User: The target is the Xanthomonas copper chaperone PCu(A)C: MVAASAVKPVACVPQWRDGWVRLPPSPAMPMAAGFGRLHNPCAHTLTVVSARSPAFAEVSLHETTLRAGVSRMREVDALPLAPGNDALLQPGGLHLMLMQPTQPLREGVRLPVTFVLDDGRQVQAELQVRAGKP
The starting design is a 79-residue minibinder: MEVKIEFDKKFKYFLLEKELSDNLIAYFFVSNEGDNLKVSVFVFEKIGGKWYERRYDLTVEKDKDPSNPYTSFTFTVNQ

Modelled complex:
Amino acid sequence: MVAASAVKPVACVPQWRDGWVRLPPSPAMPMAAGFGRLHNPCAHTLTVVSARSPAFAEVSLHETTLRAGVSRMREVDALPLAPGNDALLQPGGLHLMLMQPTQPLREGVRLPVTFVLDDGRQVQAELQVRAGKP
Amino acid sequence: MEVKIEFDKKFKYFLLEKELSDNLIAYFFVSNEGDNLKVSVFVFEKIGGKWYERRYDLTVEKDKDPSNPYTSFTFTVNQ
């Protein structure tokens, strides 16, 4: 056995892909929604419990569902990712609520986001600002 | 047009983006800071490929049923 302290297992963490935020139609708007995809490549459940970004005063995870013509909204305190599964953050569903930009947002700018797991590990990610409808 | 929204009673903030038509979008921002509930709605119309903020009449009706476990609103947006 090689000295165990010389070989550490690499922690298995969620993978983030295709992060984006729609450019707010006015710089006076106090918030935006962030989107993307989280993938769990691991053999066990990974749970995201928070997110933050220096580009915003506050970040939280929200979910919108539509039931019988009513939009039901909730803050998501814990987002479990089953082994091999994805969480898709998309308009009209699960999304990041991005409160009070700390800097002007411009199309194409990449904004850092950190996801935090229930065991305290942190995952670095990005959102790209996209132009489009407001 | 009516937009119906509900959420847990202890909410702090939410944002709903609602396409009212192909060229008309409303953003509903609601915050709850202590006893002060604030509702802001931003309505934008697309004309010639550009978006312009529009005036609107807003009626907000909160569900008063004490047995409702949610905070529920009906927003009526008229132009």
Where do they meet?

Expert: The binder's first strand pairs backbone to backbone with target S71 and M73. Its sheet covers a methionine-rich surface, including target M29, M31, M73, M97 and M99, and forms salt bridges to target R22, R72 and K133. All structures and binding effects here are computed, not measured.

User: What does E6R do in the binder's first strand?

Expert: It is disfavored by the calculation. Arginine keeps the backbone hydrogen bonds and the packing against target V70 and R72, but loses glutamate's salt bridge to R72. Binder F14 gains contact with target R74, yet placing a positive charge beside R72 probably costs more.

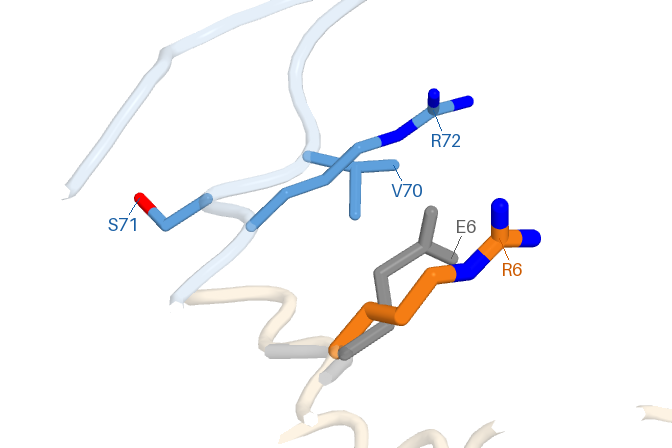
E6R with target V70, S71 and R72, showing the old side chain in gray, the new in orange and target residues in blue. The close-ups each come from a single predicted structure, whose polar contacts are dashed; the text counts only contacts that most of the models share.

User: And Y13S, in the second strand?

Expert: The calculation is indifferent to it. Tyrosine rests against target M99, whereas serine only grazes H62 and M99, so the ring seems to contribute little in this parent.

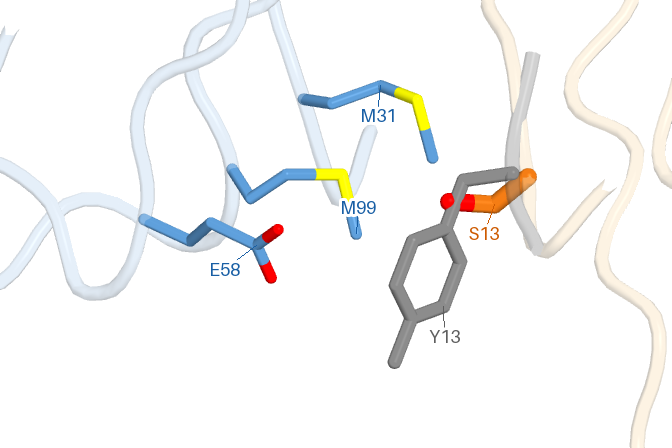
Y13S beside target M31, E58 and M99.

User: How does L15V fare on the same strand?

Expert: It comes out level with the parent. The shorter valine gives up target A32 but still meets M31 and M97, which may be enough. Elsewhere, binder K12 gains a salt bridge to target E58, while binder E6 loses some packing.

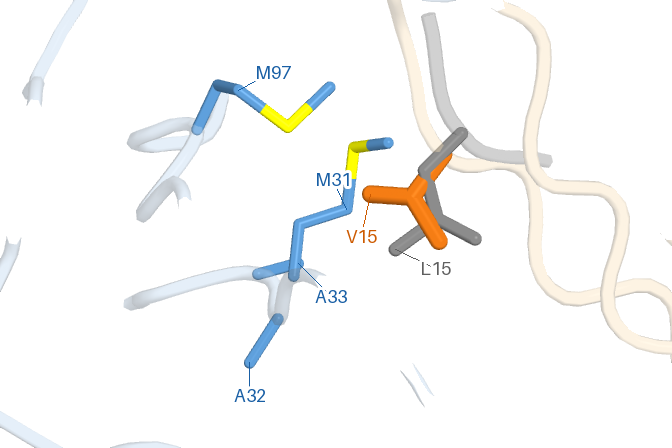
L15V with target M31, A32, A33 and M97.

User: What about I5K, in the first strand?

Expert: This mutant is strongly disfavored by the calculation. Isoleucine only brushes target V70, S71 and M73, yet with lysine the binder cannot be placed reliably. Such light contacts do not explain the drop; a charge here may disturb the binder's own packing or its pairing strand.

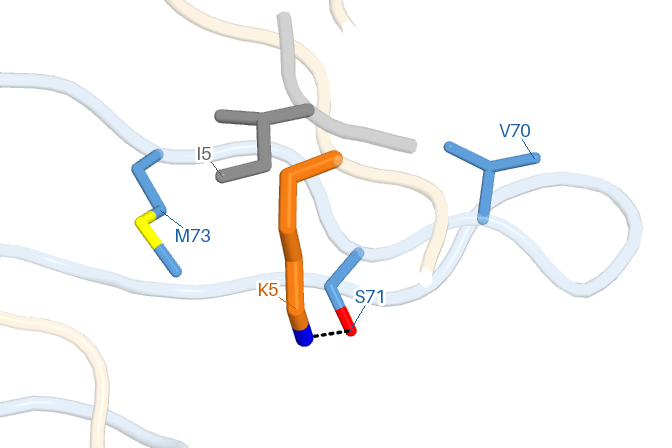
I5K near target V70, S71 and M73.

User: What happens with F7V, further along that strand?

Expert: F7V is favored by the calculation and becomes the parent. Valine lies against target M73, as phenylalanine does. Binder F14 gains target R74, while binder Y27 loses its packing and hydrogen bond with target P134. A compact, beta-branched residue may suit the paired strand better.

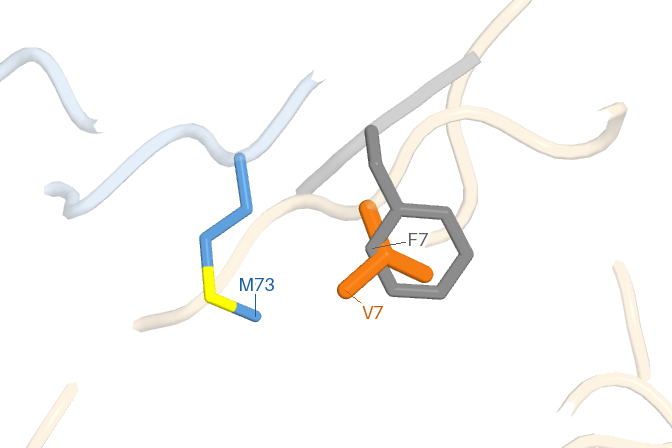
F7V against target M73.

User: With V7 in place, what does L15F do?

Expert: It makes no appreciable difference. The ring keeps target M31 and M97 and trades A32 for M29 and A33. Taken with the valine mutant, this suggests that the flexible methionines accommodate hydrophobic side chains of several sizes.

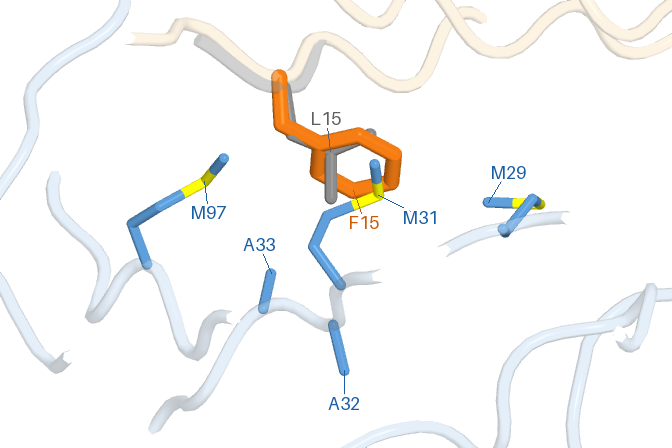
L15F among target M29, M31, A32, A33 and M97.

User: How does Y13F compare?

Expert: The calculation rates it about even with the parent. Both rings sit against target M31 and M99, so the hydroxyl appears dispensable. Binder K12 picks up target E58, and binder F11 lets go of target E75.

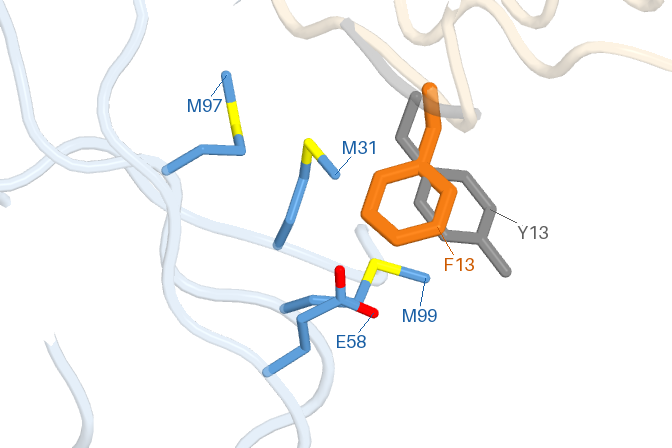
Y13F with target M31, E58, M97 and M99.

User: And W51Y, in the fifth strand?

Expert: That mutation is neutral. Tyrosine covers target P134 as tryptophan does, so a smaller aromatic ring seems sufficient against the proline. Binder Y27 also regains its contacts with P134, without a net benefit.

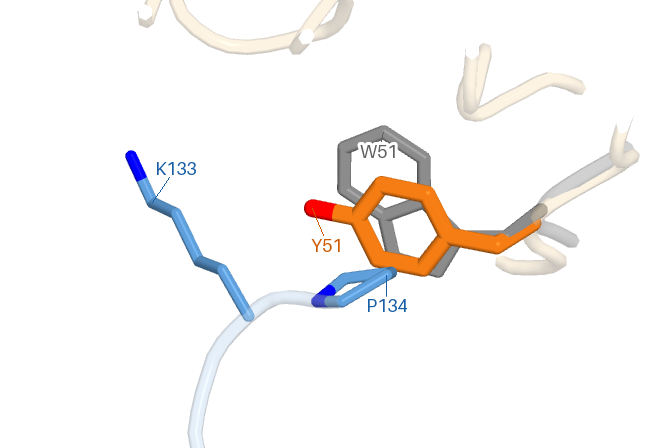
W51Y beside target K133 and P134.

User: Back in the first strand, what does E6M do?

Expert: It is neither favored nor disfavored. Methionine preserves the strand pairing and leans on target R72, but loses the salt bridge and the V70 contact. Although the parents differ, this suggests that E6R suffers from charge repulsion more than from the missing bridge.

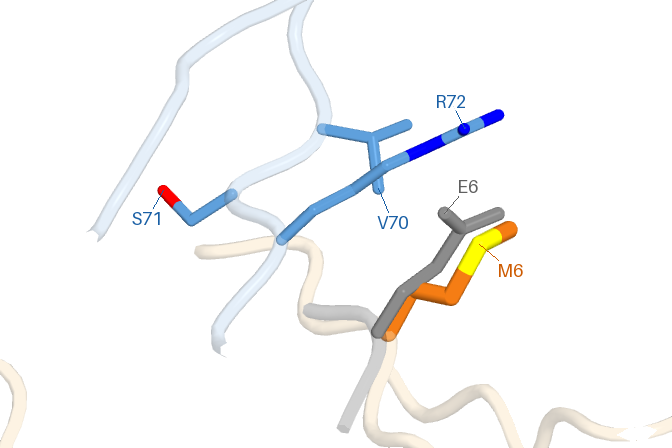
E6M with target V70, S71 and R72.

User: What about E53Y, in the fifth strand?

Expert: The result is essentially unchanged. Glutamate just reaches target S26, and tyrosine finds no lasting partner. Binder K12 and Y13 gain contacts with target E58 while binder F11 and F14 lose others, and these shifts may cancel.

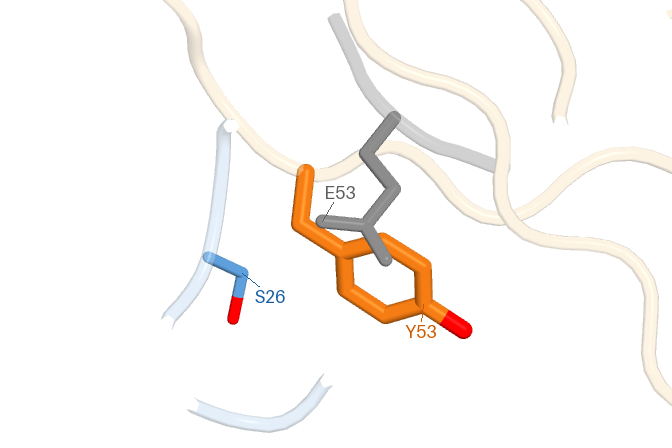
E53Y near target S26.

User: How does L16N fare in the second strand?

Expert: The calculation disfavors it heavily. Leucine nestles against target S71 and M73, whereas the asparagine mutant has no dependable bound arrangement. A polar amide is probably a poor substitute for hydrophobic cover beside the paired strands.

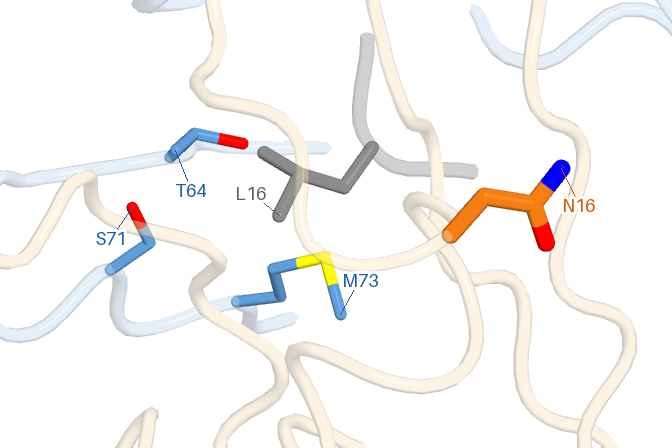
L16N, laid onto the parent's pose, with target T64, S71 and M73.

User: And R54K, in the fifth strand?

Expert: Mutant and parent rank about the same. Neither side chain holds a contact with the target, and the charge is conserved. Binder E19 stops packing against target K133, at no evident cost.

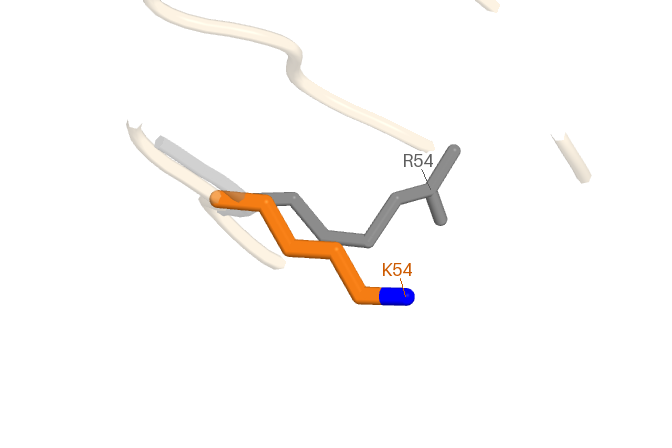
R54K, with no target residue close enough to be drawn.

User: What does K18D do in the second strand?

Expert: K18D is disfavored by the calculation, so the parent still carries only F7V. Lysine donates a hydrogen bond to target S71, while the shorter, negative aspartate makes no stable contact. Losing that bond is the likely cost, despite a new contact between binder L15 and target A33.

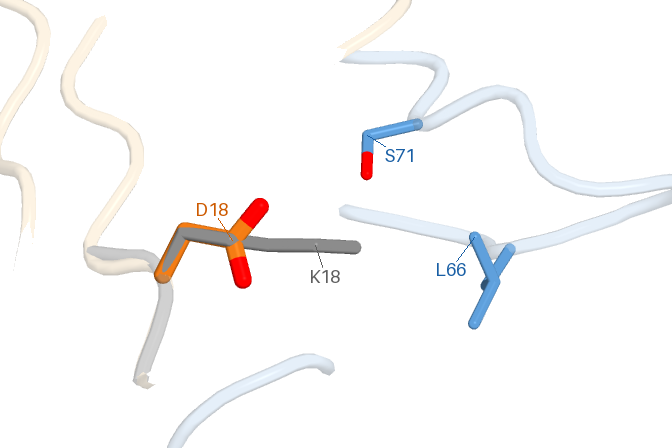
K18D with target L66 and S71.

User: What about F29N, in the third strand?

Expert: The calculation favors it, making F7V+F29N the parent. Phenylalanine presses on target P30 and M31, whereas asparagine only skims M29, P30 and M31. Binder K12 gains its salt bridge to target E58, but neutral mutants show that too, so the contacts do not clearly explain the gain.

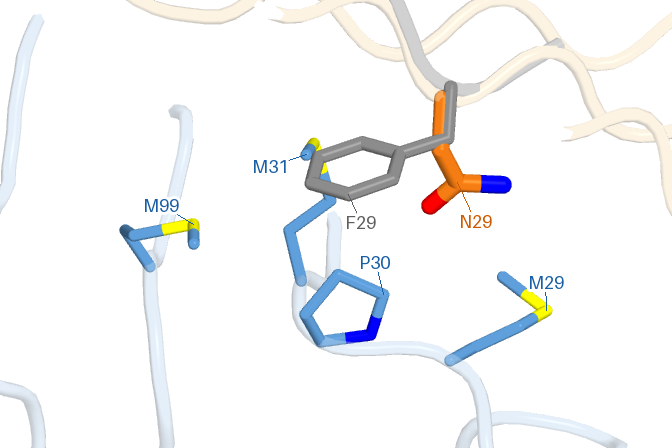
F29N beside target M29, P30, M31 and M99.

User: How does Y27S fare on that strand?

Expert: It is disfavored by the calculation, and by a wide margin. In this parent, tyrosine lies against target P25 and M29 and hydrogen-bonds to the K133 backbone; serine retains only M29. Binder D8 also loses its backbone bond to target M73, suggesting that the ring helps seat the whole sheet.

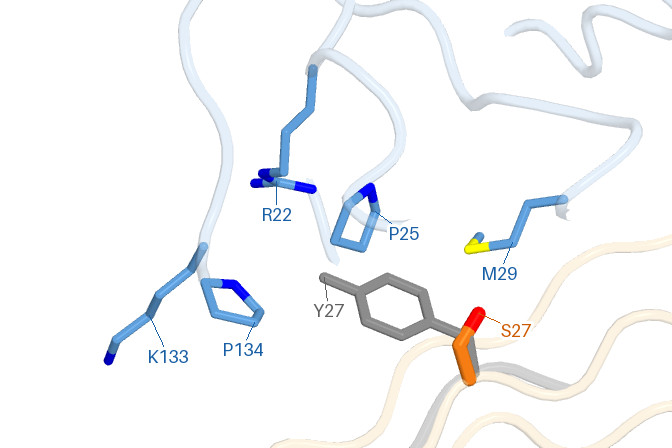
Y27S with target R22, P25, M29, K133 and P134.

User: And F11G, in the loop between the first two strands?

Expert: This mutant is favored by the calculation and becomes the parent. Phenylalanine's packing against target E75 dwindles to a faint touch, while binder Y13 gains a backbone hydrogen bond with target H62. Glycine's flexibility may let the neighboring strand settle closer.

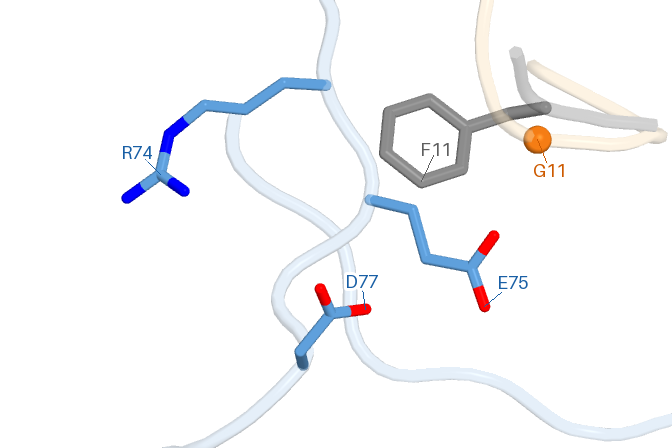
F11G near target R74, E75 and D77.

User: Which design ranks highest overall?

Expert: F7V+F29N+F11G ranks far above the start, with a confidently predicted interface. Its sequence is: MEVKIEVDKKGKYFLLEKELSDNLIAYFNVSNEGDNLKVSVFVFEKIGGKWYERRYDLTVEKDKDPSNPYTSFTFTVNQ

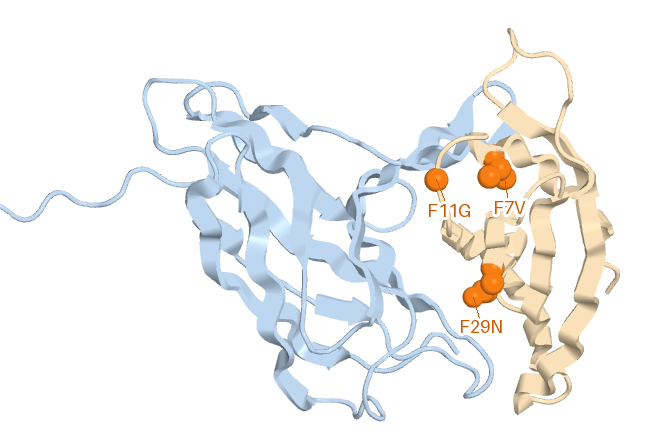
The final complex, with the target pale blue, the binder pale orange and the changes F7V+F29N+F11G as orange spheres.

User: What does this target want from a binder?

Expert: The predictions favor an edge strand that pairs with target S71 and M73 through the backbones of binder K4, E6 and D8. Around it, they prefer hydrophobic binder residues at I5 and L16, and a long hydrogen-bond donor at K18. Across the sheet, they favor keeping binder Y27, whose ring covers target P25 and M29.

More bulk is not always preferred: the calculation favors valine at binder position 7, glycine at 11 and asparagine at 29 over phenylalanine. It accepts several hydrophobic sizes at 15, tryptophan or tyrosine at 51, and the substitutions tried at 13, 53 and 54. The changes to avoid, for predicted binding, are a positive charge at 6 facing target R72, lysine at 5, a polar residue at 16, aspartate at 18 and loss of the ring at 27.